# Side-chain swaps in a nanobody against a copper chaperone

A phenylalanine sits on one helix of a copper chaperone from Chloroflexota, offering a broad aromatic ring in a neighbourhood of charged side chains. This ring, its neighbours and an alanine-rich stretch of a second helix form the site for a 126-residue nanobody. Each effect described here rests on a computer's assessment of a modelled interface, so structures and outcomes alike are calculated rather than measured.

Target sequence, possibly one domain of the protein: MQKTFTIPTISCNHCLMSIKRELKFVDGVDYIDGHVEAKTVLVSYTSDAALDQARAALAEAGYAPTN

Starting nanobody: QVQLVESGGGSVQAGGSLRLSCAASGNTDKIYAYGWFRQAPGKEREGVAALRVLTGSTYYADSVKGRFTVSLDNAKNTVYLQMNSLKPEDTALYYCAARRRYTTESYLSPSVYNYWGQGTQVTVSA

Numbering runs sequentially along each chain, without an antibody scheme. The ring is target Phe25, and all three of the nanobody's binding loops reach it: CDR1 through Tyr32, CDR2 through Leu54, and CDR3 through Arg101 and Tyr102. Nanobody Arg52, Thr55 and Tyr107 meet the second helix around target Glu60 and Ala61.

Every swap is in the nanobody. Each variant is built on and compared with the parent sequence, meaning the best design so far.

## Arg52Tyr/Tyr107Asn

Predicted affinity falls steeply with Arg52Tyr/Tyr107Asn, and no reliable pose emerges. In the parent, CDR2's Arg52 forms a salt bridge with target Glu22, hydrogen-bonds to the backbone of target Ala57 and Glu60, and packs against Glu60 and Ala61. CDR3's Tyr107 also hydrogen-bonds to that glutamate. Tyrosine lacks arginine's charge and asparagine lacks tyrosine's reach, so either swap could be responsible.

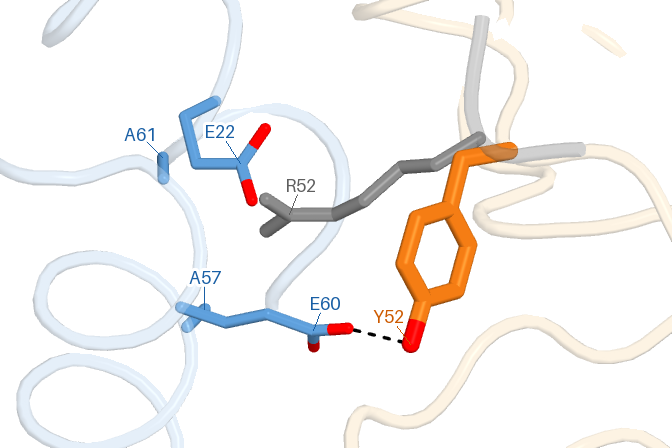
Arg52Tyr beside target Glu22, Ala57, Glu60 and Ala61, with the old side chain gray, the new one orange and target residues blue. These views use one predicted model apiece and draw its polar contacts as dashes; a bond that most other predictions lack is treated as absent in the text.

## Tyr102Pro

Tyr102Pro causes a large fall in predicted affinity and leaves the binding position uncertain. This CDR3 tyrosine makes a backbone-to-backbone hydrogen bond with target Phe25, lies against target Val26, Ala56, Ala57 and Glu60, and hydrogen-bonds to Glu60. Proline has no backbone NH, restricts the loop's shape and covers far less surface, all of which could matter here.

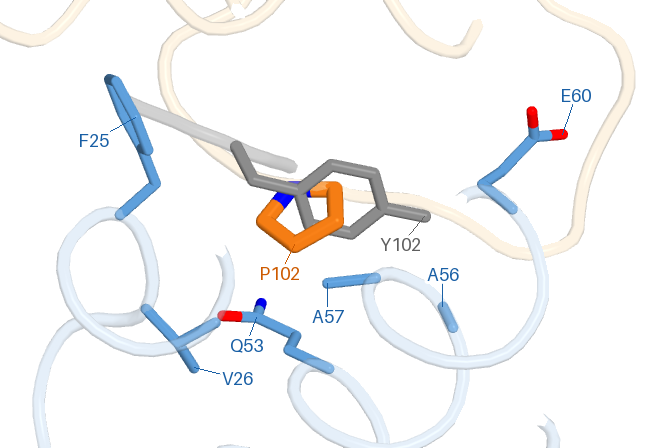
Tyr102Pro with target Phe25, Val26, Ala56, Ala57 and Glu60.

## Arg52Val/Leu54Asp

With Arg52Val/Leu54Asp, both in CDR2, predicted affinity drops sharply and the complex cannot be modelled with confidence. Valine cannot form Arg52's salt bridge. Leu54 normally rests on target Arg21, Glu22 and Phe25, where aspartate would put a negative charge beside a glutamate and a nonpolar ring. The two effects cannot be separated.

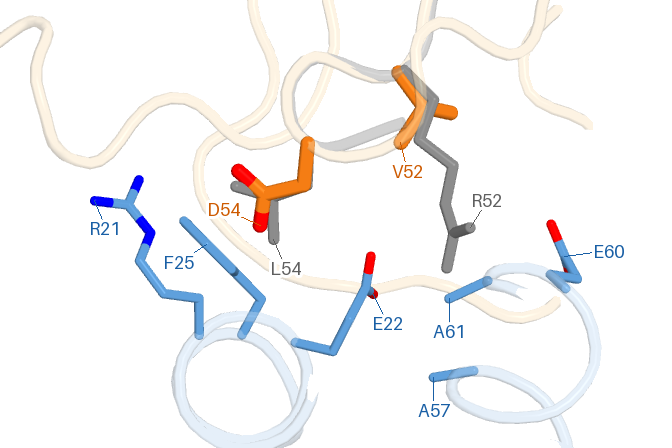
Arg52Val/Leu54Asp laid onto the parent's pose, near target Arg21, Glu22, Phe25 and Glu60.

## Tyr59Asp

Predicted affinity falls a long way with Tyr59Asp, which yields no dependable pose. Tyr59, in CDR2, only grazes target Glu60, so lost contact explains little. The new acid may repel that glutamate, or the ring may help support the nanobody's own loops.

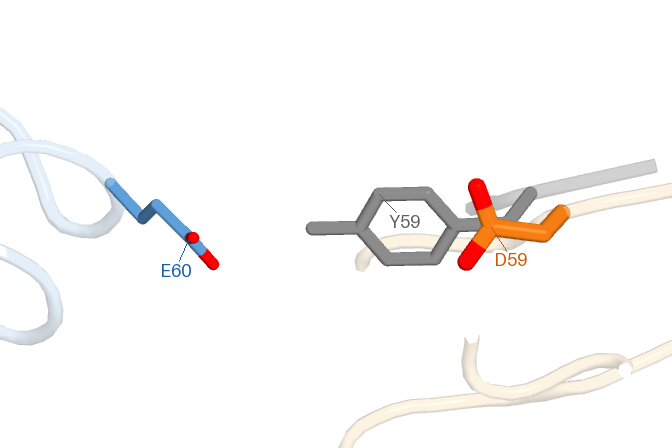
Tyr59Asp near target Glu60.

## Ile31Asn/Leu54Asp/Arg100Lys

Ile31Asn/Leu54Asp/Arg100Lys brings a steep fall in predicted affinity, with no clear docking position. Ile31 in CDR1 and Arg100 in CDR3 merely brush target Phe25, whereas Leu54 packs against it. Trading that leucine for an acid is a plausible cause, although the other swaps may contribute.

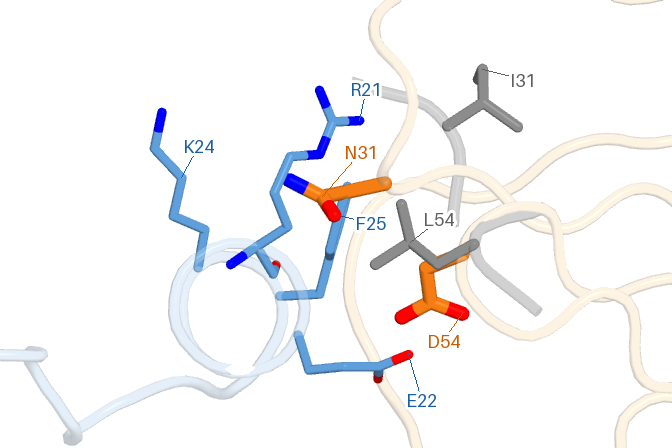
Ile31Asn and Leu54Asp laid onto the parent's pose, beside target Arg21, Glu22, Lys24 and Phe25.

## Arg101Leu/Tyr107Ile

For Arg101Leu/Tyr107Ile, predicted affinity falls. Leu101 still packs on target Phe25 and Asp27, but loses arginine's salt bridge to Asp27 and its hydrogen bond to the target Lys24 backbone. Ile107 makes no lasting contact, giving up the bond to target Glu60. Nearby, nanobody Leu54 loses touch with Phe25, and Tyr102 exchanges packing on target Val26 for Phe25. Nonpolar bulk seems a poor substitute for the polar links, though neither swap is isolated.

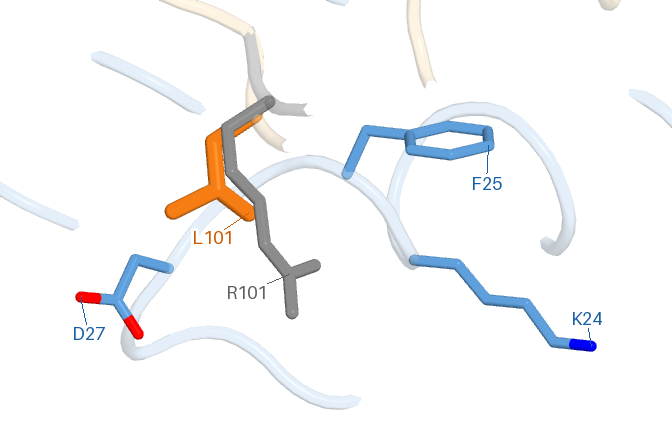
Arg101Leu with target Lys24, Phe25 and Asp27.

## Tyr59Glu/Tyr102Arg

Predicted affinity plunges with Tyr59Glu/Tyr102Arg, and the pose is unresolved. Position 59 again carries an acid near target Glu60. Arginine at 102 could in principle pair with that glutamate, but a flexible, charged chain probably fits the target's valine and alanines less well than a flat ring does.

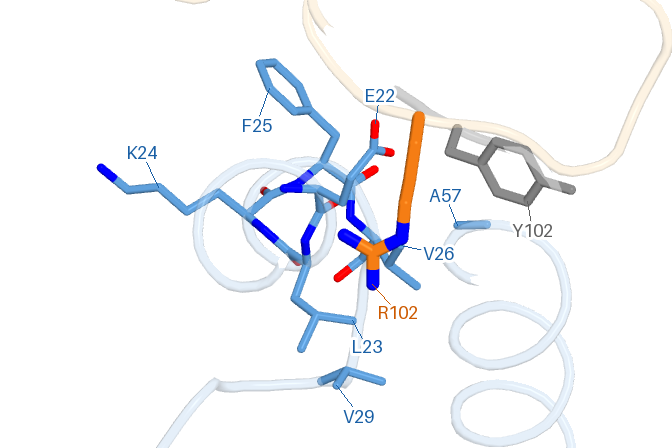
Tyr102Arg laid onto the parent's pose, among target residues including Phe25, Val26 and Ala57.

## Arg100Thr

With Arg100Thr, predicted affinity rises. Old and new side chains both make only glancing contact with target Phe25, but nanobody Tyr102 now packs against that ring as well. A compact, branched residue may help CDR3 settle, which would make the benefit indirect. This variant becomes the parent sequence.

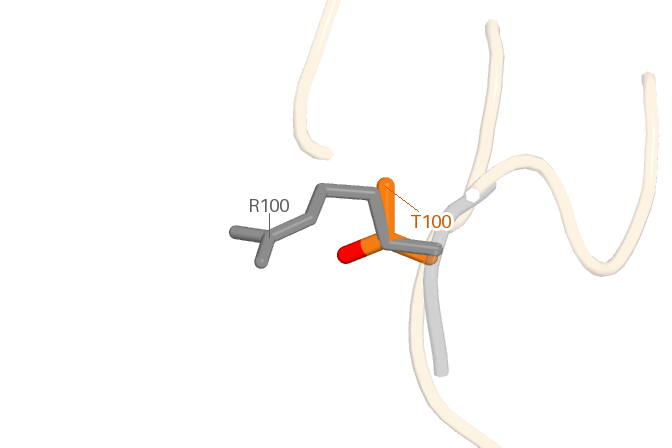
Arg100Thr, with no target residue close enough to be drawn.

## Glu105Leu

Glu105Leu lowers predicted affinity. Neither side chain at this CDR3 position stays in touch with the target, so the contacts offer no explanation. The parent keeps Glu105.

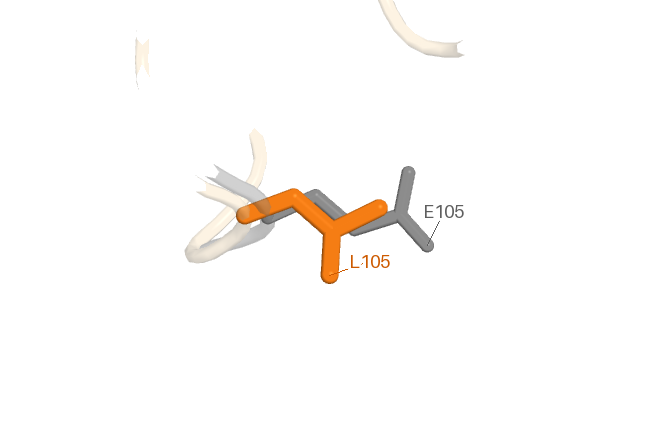
Glu105Leu, with no target residue within drawing range.

## Tyr32Phe/Arg101Lys

Predicted affinity rises with Tyr32Phe/Arg101Lys. Phe32 packs on target Phe25 as tyrosine did, so the hydroxyl appears dispensable. Lys101 keeps the contact with Phe25 and the salt bridge to target Asp27, adds packing on Asp27, and loses the bond to the target Lys24 backbone. Nanobody Arg52 also stops packing on target Glu60, and Tyr102 on Phe25. These contacts do not readily explain the gain, and neither swap can claim it alone. Both enter the parent sequence.

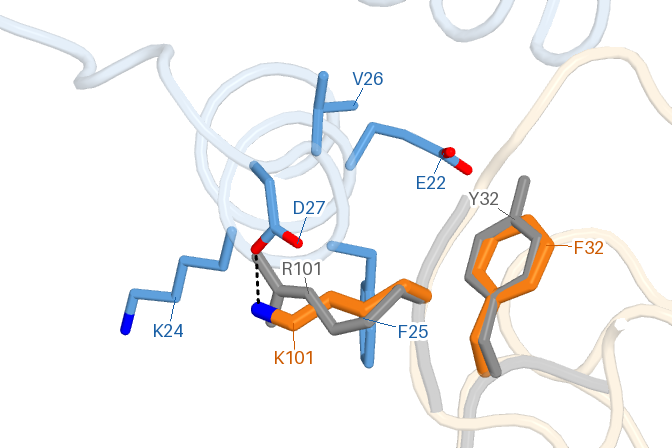
Tyr32Phe/Arg101Lys around target Lys24, Phe25, Val26 and Asp27.

## Ser57Thr/Lys101Arg/Glu105Leu

Ser57Thr/Lys101Arg/Glu105Leu raises predicted affinity. Arginine at 101 regains the hydrogen bond to the target Lys24 backbone and keeps the Asp27 salt bridge, as its forked tip can serve several partners. Nanobody positions 57, in CDR2, and 105 have no steady target contact before or after.

The restored bond is a possible explanation, but the swaps act as a set. Glu105Leu was unfavorable alone in an earlier parent, so it is either helped by its new context or outweighed. All three are carried forward.

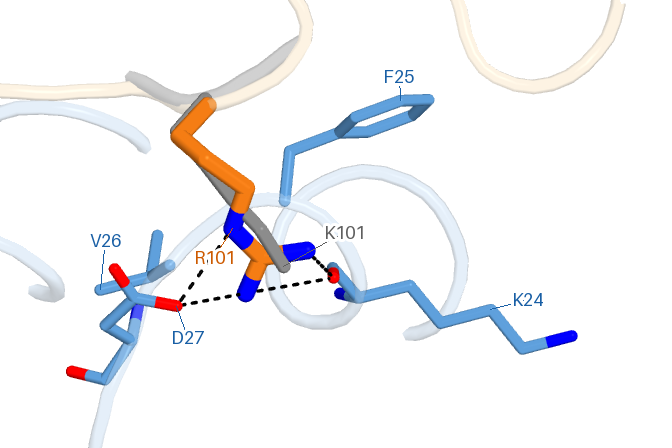
Lys101Arg beside target Lys24, Phe25, Val26 and Asp27.

## Tyr102Asn/Thr103Leu

A large fall in predicted affinity follows Tyr102Asn/Thr103Leu. Asn102 preserves the hydrogen bonds to the target Phe25 backbone and to Glu60, and packs on Phe25. However, it loses the tyrosine's packing across target Val26, Gln53, Ala56, Ala57 and Glu60. Leu103, like threonine, hardly reaches Gln53.

Nanobody Arg101 gains a bond to the Phe25 backbone, while Arg52 loses its bond to target Ala57 and Thr55 leaves target Ala61. Although Leu103 may contribute, the pattern suggests that hydrogen bonds at 102 are not enough without the ring.

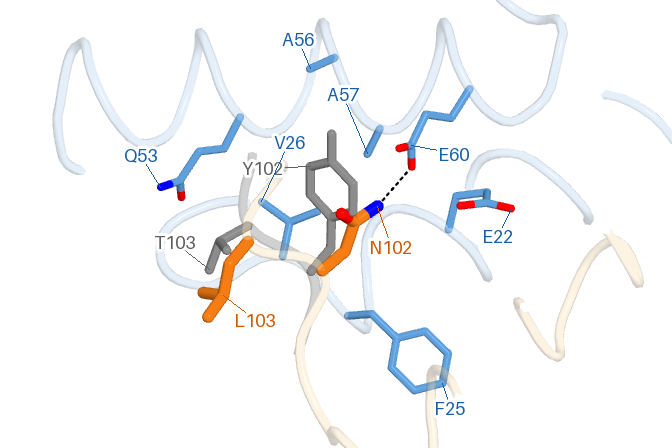
Tyr102Asn/Thr103Leu with target Phe25, Val26, Gln53, Ala56, Ala57 and Glu60.

## Asp29Gly/Leu54Asp/Tyr107Phe

Under Asp29Gly/Leu54Asp/Tyr107Phe, predicted affinity falls heavily and no pose can be trusted. Asp29 in CDR1 only skims target Phe25, though glycine could loosen the loop. Phe107 lacks the hydroxyl that bonds to target Glu60, and Asp54 again replaces nonpolar packing with charge. Leu54Asp recurs in poorly scoring variants, but always with other swaps.

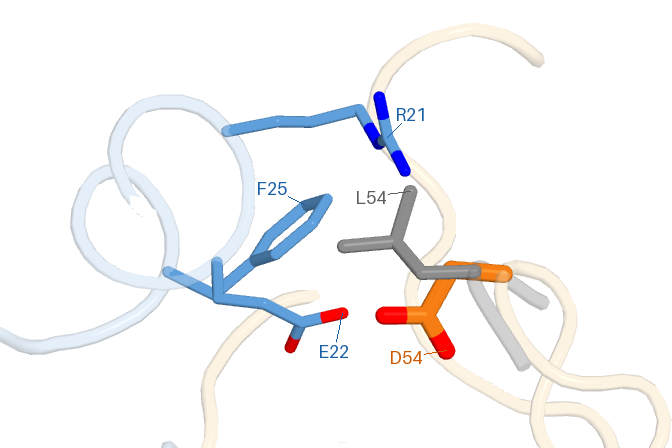
Leu54Asp against target Arg21, Glu22 and Phe25.

## Arg52Gln

Predicted affinity falls sharply with Arg52Gln, and the nanobody's placement becomes doubtful. In this parent, Arg52 forms salt bridges with both target Glu22 and Glu60 and bonds to the target Ala57 backbone. Glutamine can donate hydrogen bonds, but it is shorter and neutral. This single swap points to a need for charge and reach, consistent with the tyrosine and valine variants.

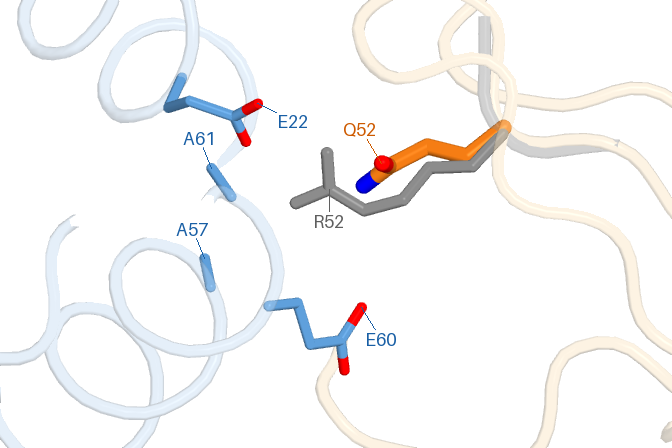
Arg52Gln laid onto the parent's pose, near target Glu22, Ala57, Glu60 and Ala61.

## Ile31Leu/Tyr59Thr/Tyr102Arg

Ile31Leu/Tyr59Thr/Tyr102Arg sends predicted affinity far down, without a convincing pose. Ile31 and Tyr59 have only marginal contacts, with target Phe25 and Glu60 respectively. Removing Tyr102's ring disturbs much more of the interface, but Tyr59 proved sensitive on its own, so the cause may be shared.

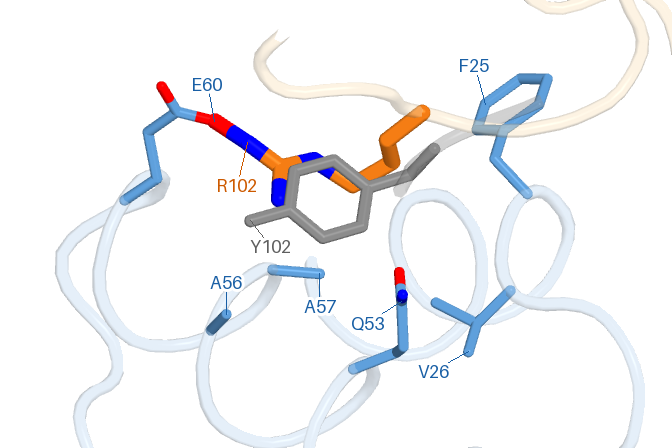
Tyr102Arg with target Phe25, Val26, Gln53, Ala56, Ala57 and Glu60.

## Arg101Lys/Tyr102Arg

The fall in predicted affinity is large for Arg101Lys/Tyr102Arg, which gives no settled complex. Lysine at 101 kept the salt bridge to target Asp27 in an earlier, improved variant. Suspicion therefore rests mainly on Arg102, which brings charge to the largely nonpolar patch that tyrosine covered.

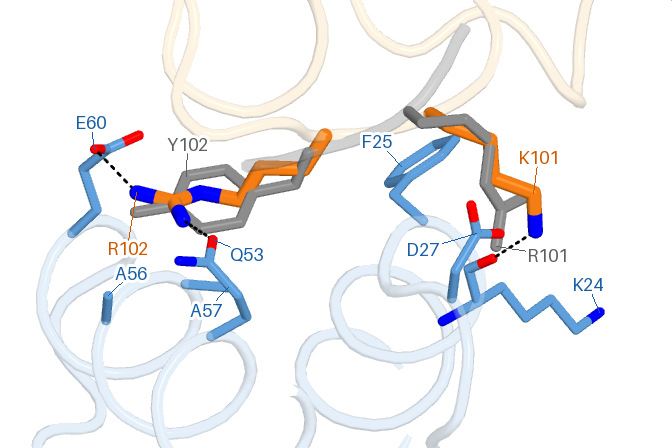
Arg101Lys/Tyr102Arg among target Lys24, Phe25, Asp27, Ala57 and Glu60.

## Phe32Leu/Tyr59Val/Tyr102Glu

Predicted affinity drops steeply with Phe32Leu/Tyr59Val/Tyr102Glu, and the pose is uncertain. Three aromatic rings go at once. Leu32 offers target Phe25 no flat face, Val59 shortens a side chain that just reached target Glu60, and Glu102 puts an acid where tyrosine bonded to that same glutamate. Any of them could contribute.

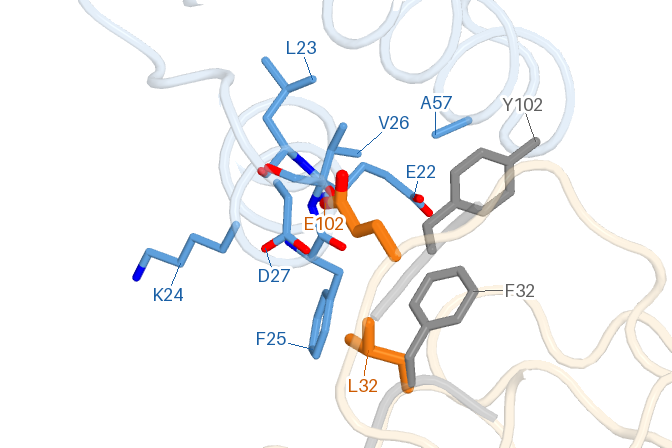
Phe32Leu and Tyr102Glu laid onto the parent's pose, near target Phe25, Val26, Asp27 and Ala57.

## The resulting design

The best design overall is the Ser57Thr/Lys101Arg/Glu105Leu variant, which differs from the start by Tyr32Phe/Ser57Thr/Arg100Thr/Glu105Leu. Its predicted affinity is far above the starting nanobody's, and its interface is modelled with confidence.

Final nanobody: QVQLVESGGGSVQAGGSLRLSCAASGNTDKIFAYGWFRQAPGKEREGVAALRVLTGTTYYADSVKGRFTVSLDNAKNTVYLQMNSLKPEDTALYYCAARTRYTTLSYLSPSVYNYWGQGTQVTVSA

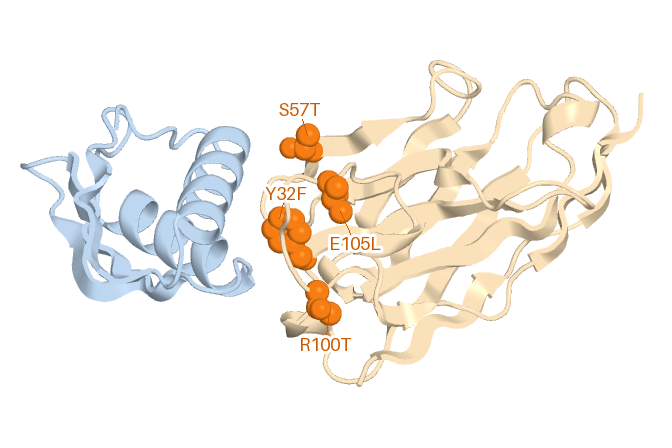
The whole final complex, with the target pale blue, the nanobody pale orange and side chains that differ from the start as orange spheres.

## What this target wants from a binder

The predictions favor two anchors. Nanobody Arg52 supplies a long, positive side chain between target Glu22 and Glu60. Tyr102 lays a ring across target Val26, Gln53, Ala56 and Ala57 while hydrogen-bonding to Glu60 and the Phe25 backbone. Every variant that replaces either anchor has much lower predicted affinity.

Around target Phe25, the favored designs have an aromatic residue at nanobody position 32, leucine at 54, and arginine or lysine at 101 to pair with target Asp27. They also keep Thr55 against target Ala61, Tyr107 bonded to Glu60, and Tyr59 despite its faint contact.

The models argue against an acid at 59 and, on evidence from combined swaps only, against an acid at 54, leucine at 101 or loss of the hydroxyl at 107. The predicted gains come from leaving the anchors intact and adjusting their surroundings, most clearly with a compact threonine at 100.